Side-chain changes in an antibody against a halobacterial DsrE family protein

We begin with an antibody Fv that lays its second light-chain loop along a strand of the target, a DsrE family protein from Halobacteria. Every structure and every shift in binding here comes from computation, not measurement.

The target: MNAVFHLSSGDVSDWRHALANVRNLLDDDTAETDDVVLLANGDAVHLFVEGSPLSRAVRSLDGDVRCLGCRNSLSGRDIPHSKLLSNVDTVPAGVGELTRLQHDGYAYLKVP

The starting design: VH: EVTLKESGPALVKPTQTLTLTCTFSGFSHKRKRLNVGWIRQPPGKALEWLANINENDIFYYNPSLKNRLTISKDTSKNQVVLTMTNMDPVDTATYYCARIQSDAFLVWGQGTMVTVSS VL: DIQMTQSPSSLSASVGDRVTITCLASEDLMYKVAWYQQKPGKAPKLLIYANQTLSSGVPSRFSGSGSGTDYTLTISSLQPEDFATYYCQQYKGGPLTFGGGTKVEIK

Predicted complex (target, then binder):
């Protein structure tokens, strides 16, 4: 099964909760997951930037989770792509990608 | 950061078996196993896909070459090995290994040139 | 096998130009297309996968678009470091197949 976790919040406590849920799914022996996506839009794009308080936790997802940042949200906040963590890819619009993933059968999980 | 490096002979005689090794560094596979593909490129020509192996050791081969190809994984050495039998001069190419994400080739090794001649 | 017809085979452009490269597939790819850049003597580098997902570290002047059988790579403002050969690749089904390549030359 495939899943996309959608994170919009700028609050670090929400980021911790979202990352915990991602890890719980990866560790859940009752769920067979193939592609797991963590997509950030809005203020949540700050999670994926160098110096984020949870940058090590995000980097640890490399190889297990596709971390996707919304380019519209990055541009709107003047965040250059050079400031993103090395395992973060980007899409033009976060909501566009969420729509396409859901049409392709991904389970949608709003976090928090 | 994950890196890959191909190793193997630079010169192989026709009819011999080619064995190529792809070695990884910087990769963690605690939750998911390594997904790897092999691609070749004859000099001045386009890329040709050879084989993939996924995290569950399920593999598939380019049908035009499948009787000649074997792919295997040694996780204790962080290696994937490609074997190609009955080499011919038309098989002269640069051979790449690459990490797969959703069947796209995310990270490529530098490539190794293999010449097949007598 | 899914055939990928890439055009043009080569082009020349000036720094700052908008460049487009097209791939036509023999069947609907359902967005399962990737784009690679290859410089002489180097391995290919992934630019875009899933039609629109920009790989980490790739400049935002690169974008992918299209649907069905028609897919396009765009470079919005060509830079001197963009001189390279570009390849599309489908991963919708069958043997994975690549386009024939497009050589981009900077004037």

Antibody residues carry H: or L: for the heavy or light chain, and target residues have no prefix. Numbering runs sequentially along each chain, following no antibody scheme.

Along that strand, L:Leu54 pairs backbone to backbone with Thr90, L:Thr53 rests on Val91, and L:Tyr49 and L:Ser56 hydrogen-bond to Asp89. Elsewhere, H:Arg31 lies against Leu26 and H:Gln101 against Arg66, while salt bridges join H:Arg99 to Asp62 and L:Lys32 to Asp104. Each trial is made from, and compared with, the best design so far, which we call the parent.

Trial 1. With threonine in place of H:Arg99, the antibody is predicted to bind far more weakly. The arginine forms a salt bridge with Asp62, in a target loop, and the variant finds no reliable placement. Threonine gives up both reach and positive charge, and either loss could matter.

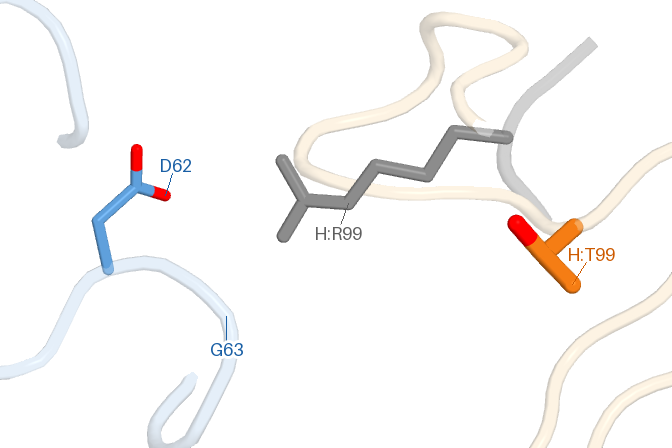
Threonine in place of H:Arg99, with the old side chain gray, the new one orange, and the target's Asp62 and Gly63 blue. The close-ups each come from a single predicted structure, whose polar contacts are dashed; the discussion ignores those that don't recur across predictions.

Trial 2. Lysine in place of L:Leu54 makes predicted binding much weaker. The leucine bonds to Thr90 through its backbone, as lysine could in principle, yet the complex becomes uncertain. A positive charge may be unwelcome so near Arg71.

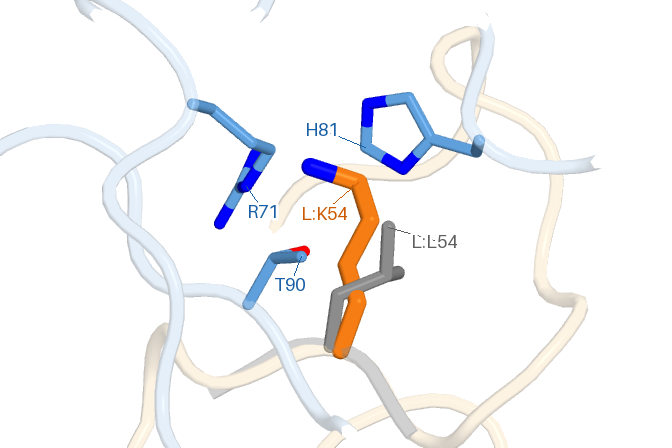
Lysine in place of L:Leu54, overlaid on the parent's pose near Arg71, His81 and Thr90.

Trial 3. Tryptophan in place of L:Ser56 leaves predicted binding about the same, so the parent stays. Serine hydrogen-bonds to the backbone of Ser86 and Val88. Tryptophan bonds to the backbone of Leu84 and Leu85 instead and spreads over that loop, while its own backbone still holds Asp89. The two arrangements seem an even trade.

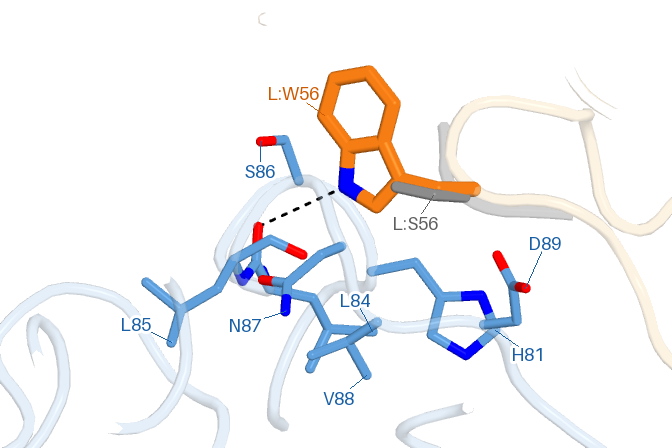
Tryptophan in place of L:Ser56, beside His81 and the stretch from Leu84 to Asp89.

Trial 4. Now take aspartate in place of L:Ser56. This variant is predicted to bind far more weakly, and it has no dependable pose to inspect. Serine can donate a hydrogen bond to the loop's backbone oxygens, whereas a carboxylate cannot, and nearby Asp89 probably repels it too.

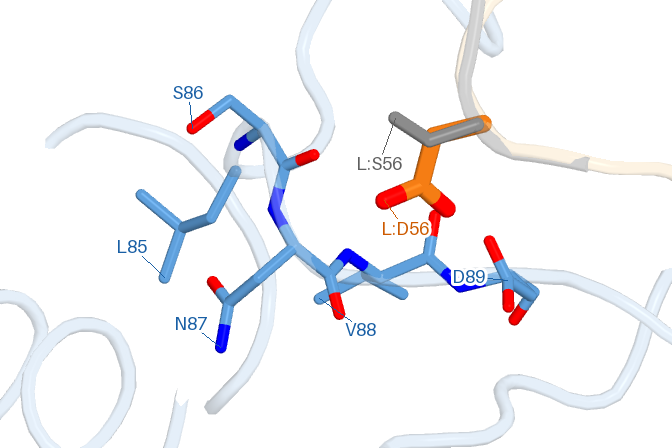
Aspartate in place of L:Ser56, overlaid on the parent's pose beside Leu85 through Asp89.

Trial 5. With threonine in place of L:Tyr49, a framework residue, the design is predicted to bind more weakly. Tyrosine lies across Arg66 and Asp89 and hydrogen-bonds to the latter, while threonine only grazes Arg66. New contacts from H:Asn56 to Asp34 and from L:Thr53 to Asp89 apparently cannot make up for the ring.

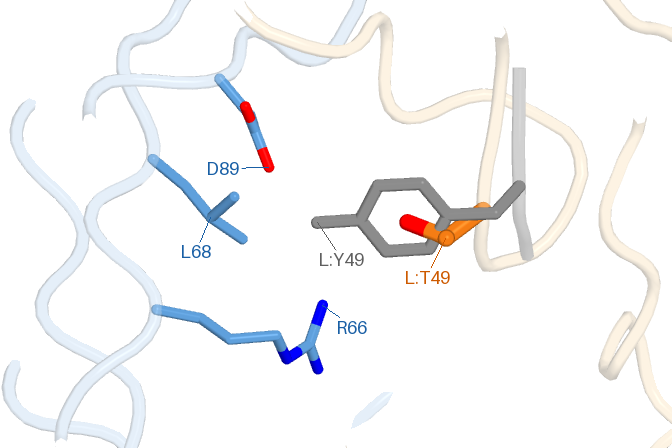
Threonine in place of L:Tyr49, with Arg66, Leu68 and Asp89.

Trial 6. Lysine in place of H:Arg99 is predicted to make little difference, and we keep the parent. The Asp62 salt bridge goes and lysine finds no lasting partner, although H:His29, H:Arg31 and H:Asn56 gain hydrogen bonds. Set beside threonine, this suggests that a long, positive side chain matters more than that particular bridge.

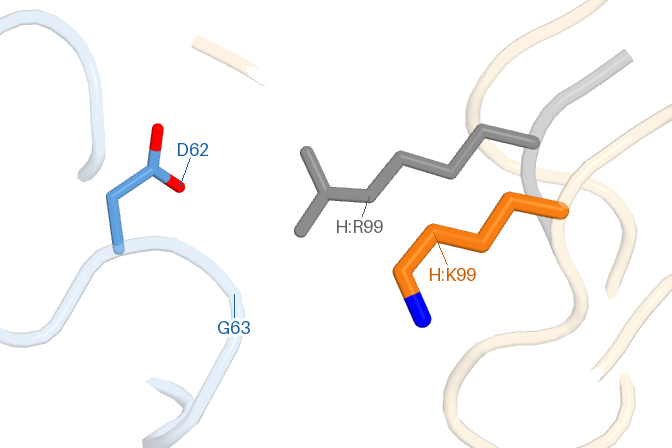
Lysine in place of H:Arg99, near Asp62 and Gly63.

Trial 7. With arginine in place of H:Leu106, the antibody is predicted to bind more tightly. Leucine has no consistent contact, but arginine reaches Asp89 and forms a salt bridge, the likely source of the gain. H:Ser102 also engages Arg66 and H:Arg31 bonds to the Leu26 backbone, while the bridge from L:Lys32 to Asp104 is lost. This variant becomes the parent.

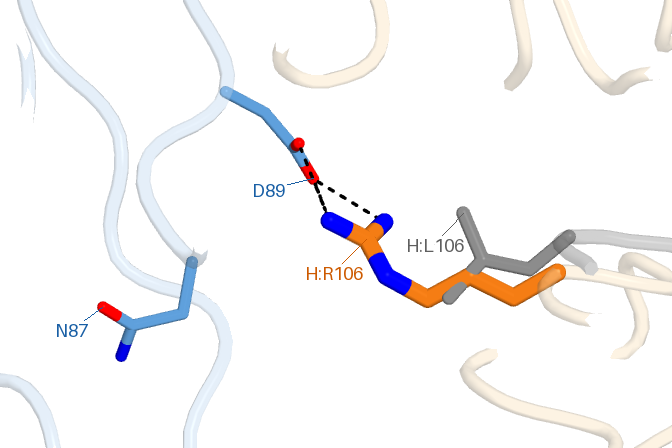
Arginine in place of H:Leu106, with Asn87 and Asp89.

Trial 8. Valine in place of L:Ser56 weakens predicted binding. Valine sits against Ser86 and Val88 and keeps the backbone link to Asp89, but its side chain cannot repeat serine's hydrogen bond to the Ser86 backbone. H:Gln101 and L:Tyr49 also lose contacts with Arg66. Packing alone seems a poor substitute for bonding to this loop.

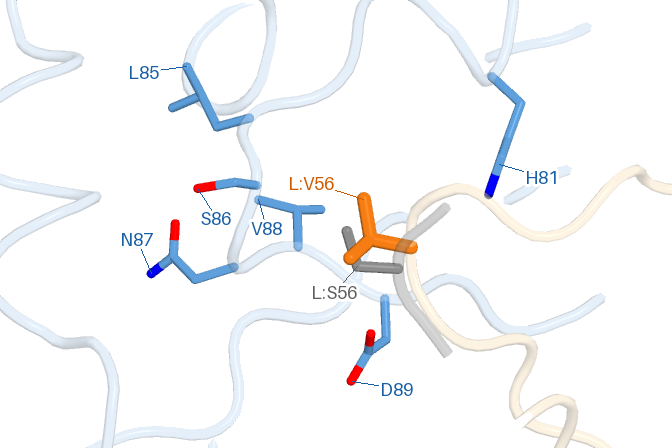
Valine in place of L:Ser56, beside His81 and Leu85 through Asp89.

Trial 9. Two changes come together, asparagine in place of H:Arg33 and aspartate in place of L:Gln52, and the variant is predicted to bind more weakly. The arginine's hydrogen bonds to Thr33 and Asp34 disappear. The aspartate stays on Pro92 and gains a backbone hydrogen bond to Arg71 and a salt bridge with Arg100, but sits close to the negative Glu97. This trial cannot divide the cost between them.

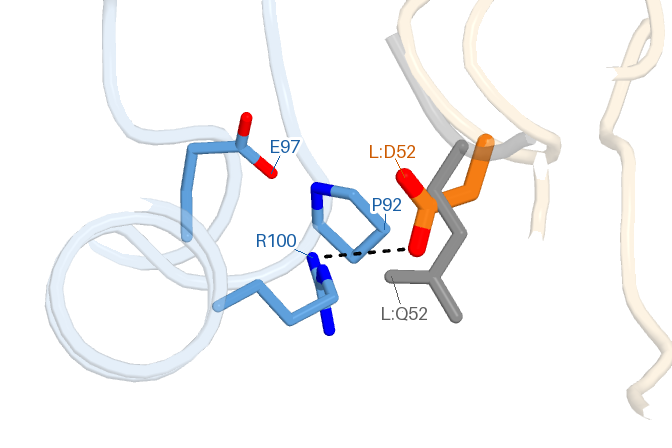
Aspartate in place of L:Gln52, with Pro92, Glu97 and Arg100.

Trial 10. Isoleucine in place of H:Arg106 gives a design that is predicted to bind more weakly. The salt bridge with Asp89 goes, and isoleucine holds on to nothing there. H:Arg31 and H:Arg33 also lose hydrogen bonds to the target's backbone. Like leucine, isoleucine seems to offer this acidic spot little.

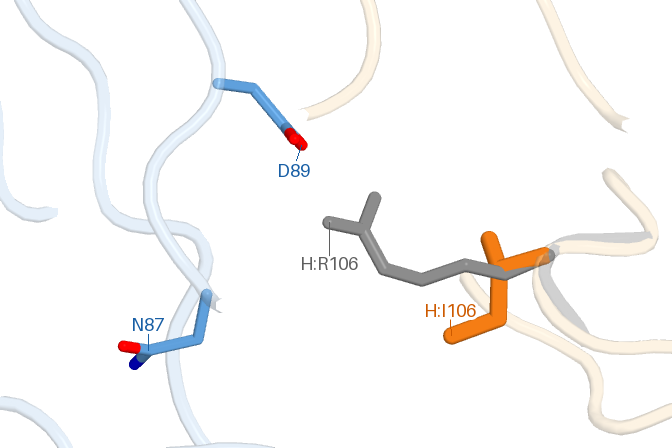
Isoleucine in place of H:Arg106, near Asn87 and Asp89.

Trial 11. With leucine in place of H:Asn56, predicted binding is weaker. Neither residue touches the target consistently in this comparison, so direct contacts do not explain the result. The effect may be indirect, since H:Arg31 and H:Arg33 lose their bonds to the backbone of Leu26 and Asp34, respectively.

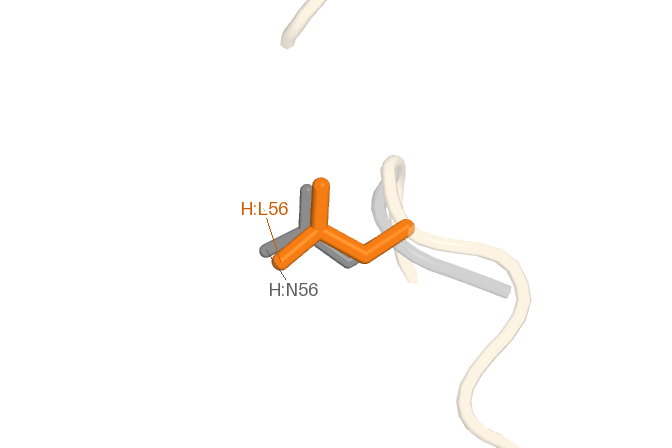
Leucine in place of H:Asn56, with the parent overlaid on the new pose and no target residue near enough to draw.

Trial 12. Put glutamate in place of L:Ser55, and the antibody is predicted to bind far more weakly. Serine only brushes His81 and Asp89, yet the variant cannot be placed with confidence. Perhaps a larger, negative side chain beside Asp89 disturbs the strand pairing next door.

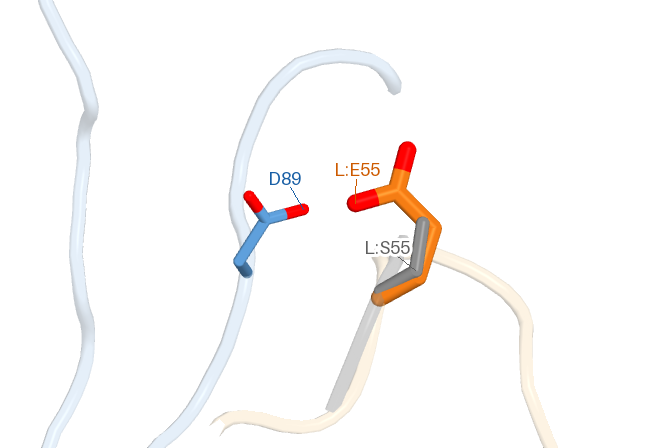
Glutamate in place of L:Ser55, overlaid on the parent's pose beside Asp89.

Trial 13. The variant with isoleucine in place of H:Arg31 is predicted to bind more weakly. Arginine lies against Leu26 and Asp64 and hydrogen-bonds to the Leu26 backbone. Isoleucine keeps none of this, presumably because it is shorter and has no polar tip.

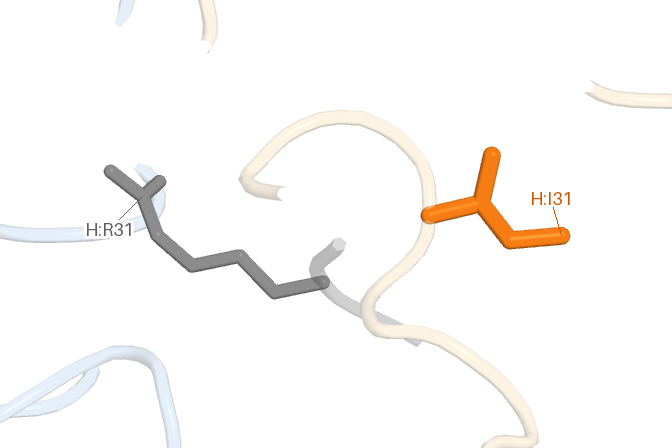
Isoleucine in place of H:Arg31, with the parent overlaid on the new pose and no target residue within drawing range.

Trial 14. With methionine in place of H:Gln101 and tyrosine in place of L:Leu54, the design is predicted to bind more tightly. Methionine rests on Arg66, as glutamine does. Tyrosine preserves the backbone pairing with Thr90 and adds packing against Arg71 and Pro92, both good partners for an aromatic ring. H:Ser28, H:His29 and H:Arg33 gain contacts too. Neither change is tested alone, so we cannot assign the credit, and both pass into the new parent.

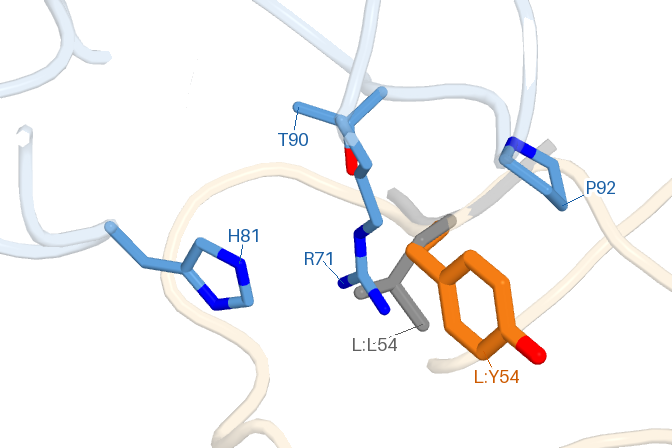
Tyrosine in place of L:Leu54, with Arg71, His81, Thr90 and Pro92.

Trial 15. Lysine in place of H:His29 leaves predicted binding essentially unchanged, and the parent stands. Histidine hydrogen-bonds to Arg23 and Asp64, whereas lysine settles on nothing, and H:Ser28 loses its bond to Ser60. Those contacts may contribute little overall.

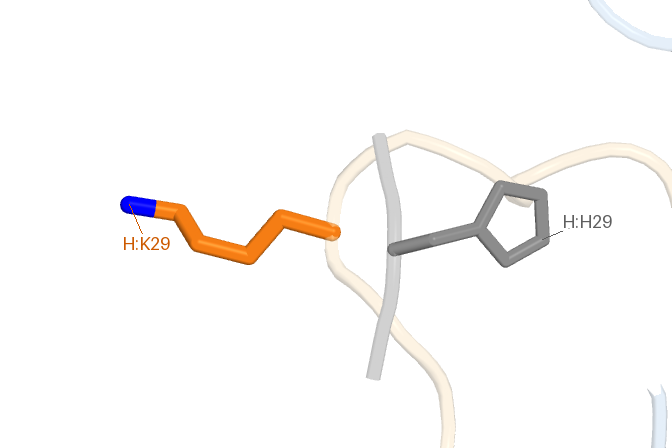
Lysine in place of H:His29, with the parent overlaid on the new pose and no target residue close enough to show.

Trial 16. We return to isoleucine in place of H:Arg106, now in the current parent, and it is predicted to bind more weakly. The Asp89 salt bridge is lost again, this time with no other contact changing. That strengthens the case that the charge pair itself matters.

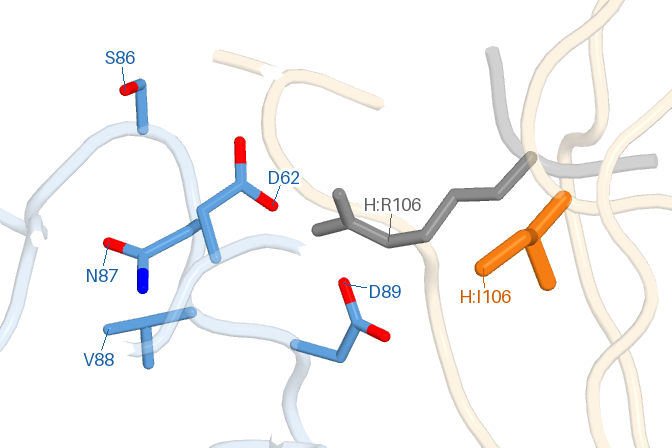
Isoleucine in place of H:Arg106, with Asp62 and Ser86 through Asp89.

Trial 17. On its own, aspartate in place of L:Gln52 weakens predicted binding. Both residues lean on Pro92, and aspartate adds a backbone hydrogen bond to Arg71, but no bridge to Arg100 appears and H:His29 lets go of Arg23. The local contacts offer no clear reason. Still, this change could account for some of the loss in trial 9.

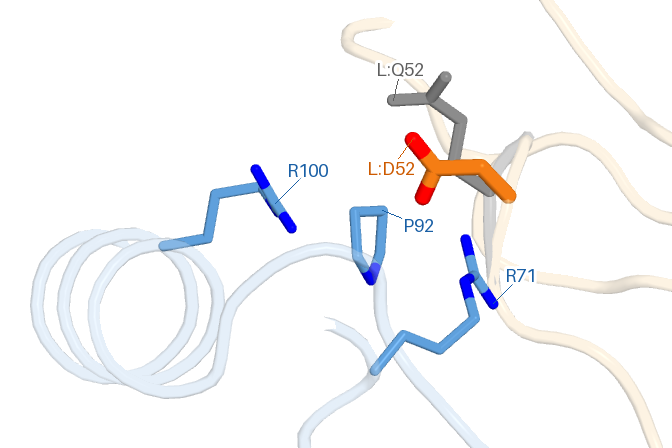
Aspartate in place of L:Gln52, with Arg71, Pro92 and Arg100.

Trial 18. With asparagine in place of L:Ser56, the antibody is predicted to bind more tightly. In this parent, serine bonds to the backbone of Leu85 and Ser86. Asparagine bonds to that of Leu85 and Val88, still resting on Ser86 and holding Asp89 through its own backbone. Its neutral amide may span the loop better, although contacts also shift elsewhere, with H:Asn56 meeting Glu32 and some hydrogen bonds lost. We keep the change.

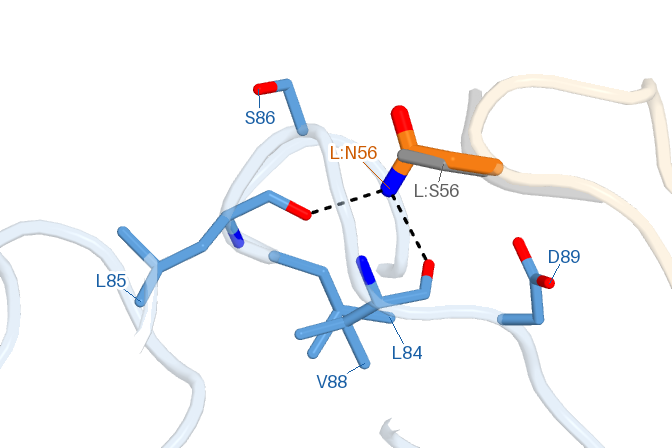
Asparagine in place of L:Ser56, with Leu84, Leu85, Ser86, Val88 and Asp89.

The best design overall therefore carries H:Met101, H:Arg106, L:Tyr54 and L:Asn56. It is predicted to bind far more tightly than the starting design, and its interface is modelled with confidence.

Its sequence: VH: EVTLKESGPALVKPTQTLTLTCTFSGFSHKRKRLNVGWIRQPPGKALEWLANINENDIFYYNPSLKNRLTISKDTSKNQVVLTMTNMDPVDTATYYCARIMSDAFRVWGQGTMVTVSS VL: DIQMTQSPSSLSASVGDRVTITCLASEDLMYKVAWYQQKPGKAPKLLIYANQTYSNGVPSRFSGSGSGTDYTLTISSLQPEDFATYYCQQYKGGPLTFGGGTKVEIK

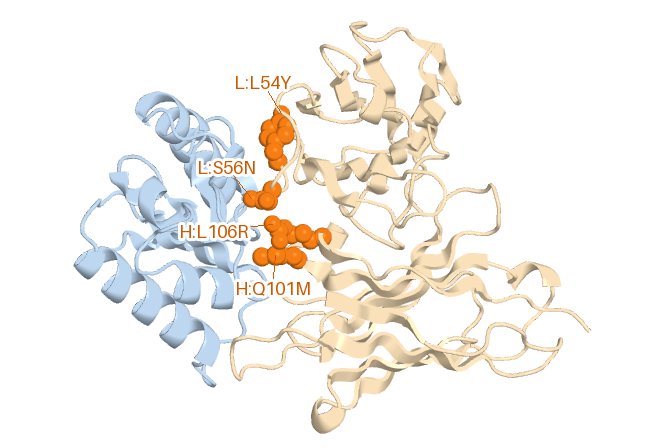
The whole final complex, with the target pale blue, the antibody pale orange, and the side chains that differ from the start as orange spheres.

So what does this target want? The predictions favor a binder built around the strand from Asp89 to Val91. Asp89 takes a salt bridge from H:Arg106, which in the final design also reaches Asp62, and a hydrogen bond from L:Tyr49, whose ring covers Arg66 as well. Thr90 pairs with the backbone of L:Tyr54, and that tyrosine, lying on Arg71 and Pro92, is favored together with H:Met101 on Arg66. The loop from Leu85 to Val88 appears to want a neutral hydrogen-bond donor at L:56, with asparagine the best of those tried.

On the heavy chain, the predictions also favor long, positive side chains near the acidic loop carrying Asp62 and Asp64: arginine at H:31, and arginine or lysine at H:99. They disfavor aliphatic residues at H:31, H:56, H:106 and L:56, threonine at L:49, and aspartate at L:52. The largest predicted losses, and so the things most worth avoiding, come from a short neutral residue at H:99, lysine at L:54 near Arg71, and a negative charge at L:55 or L:56 beside Asp89.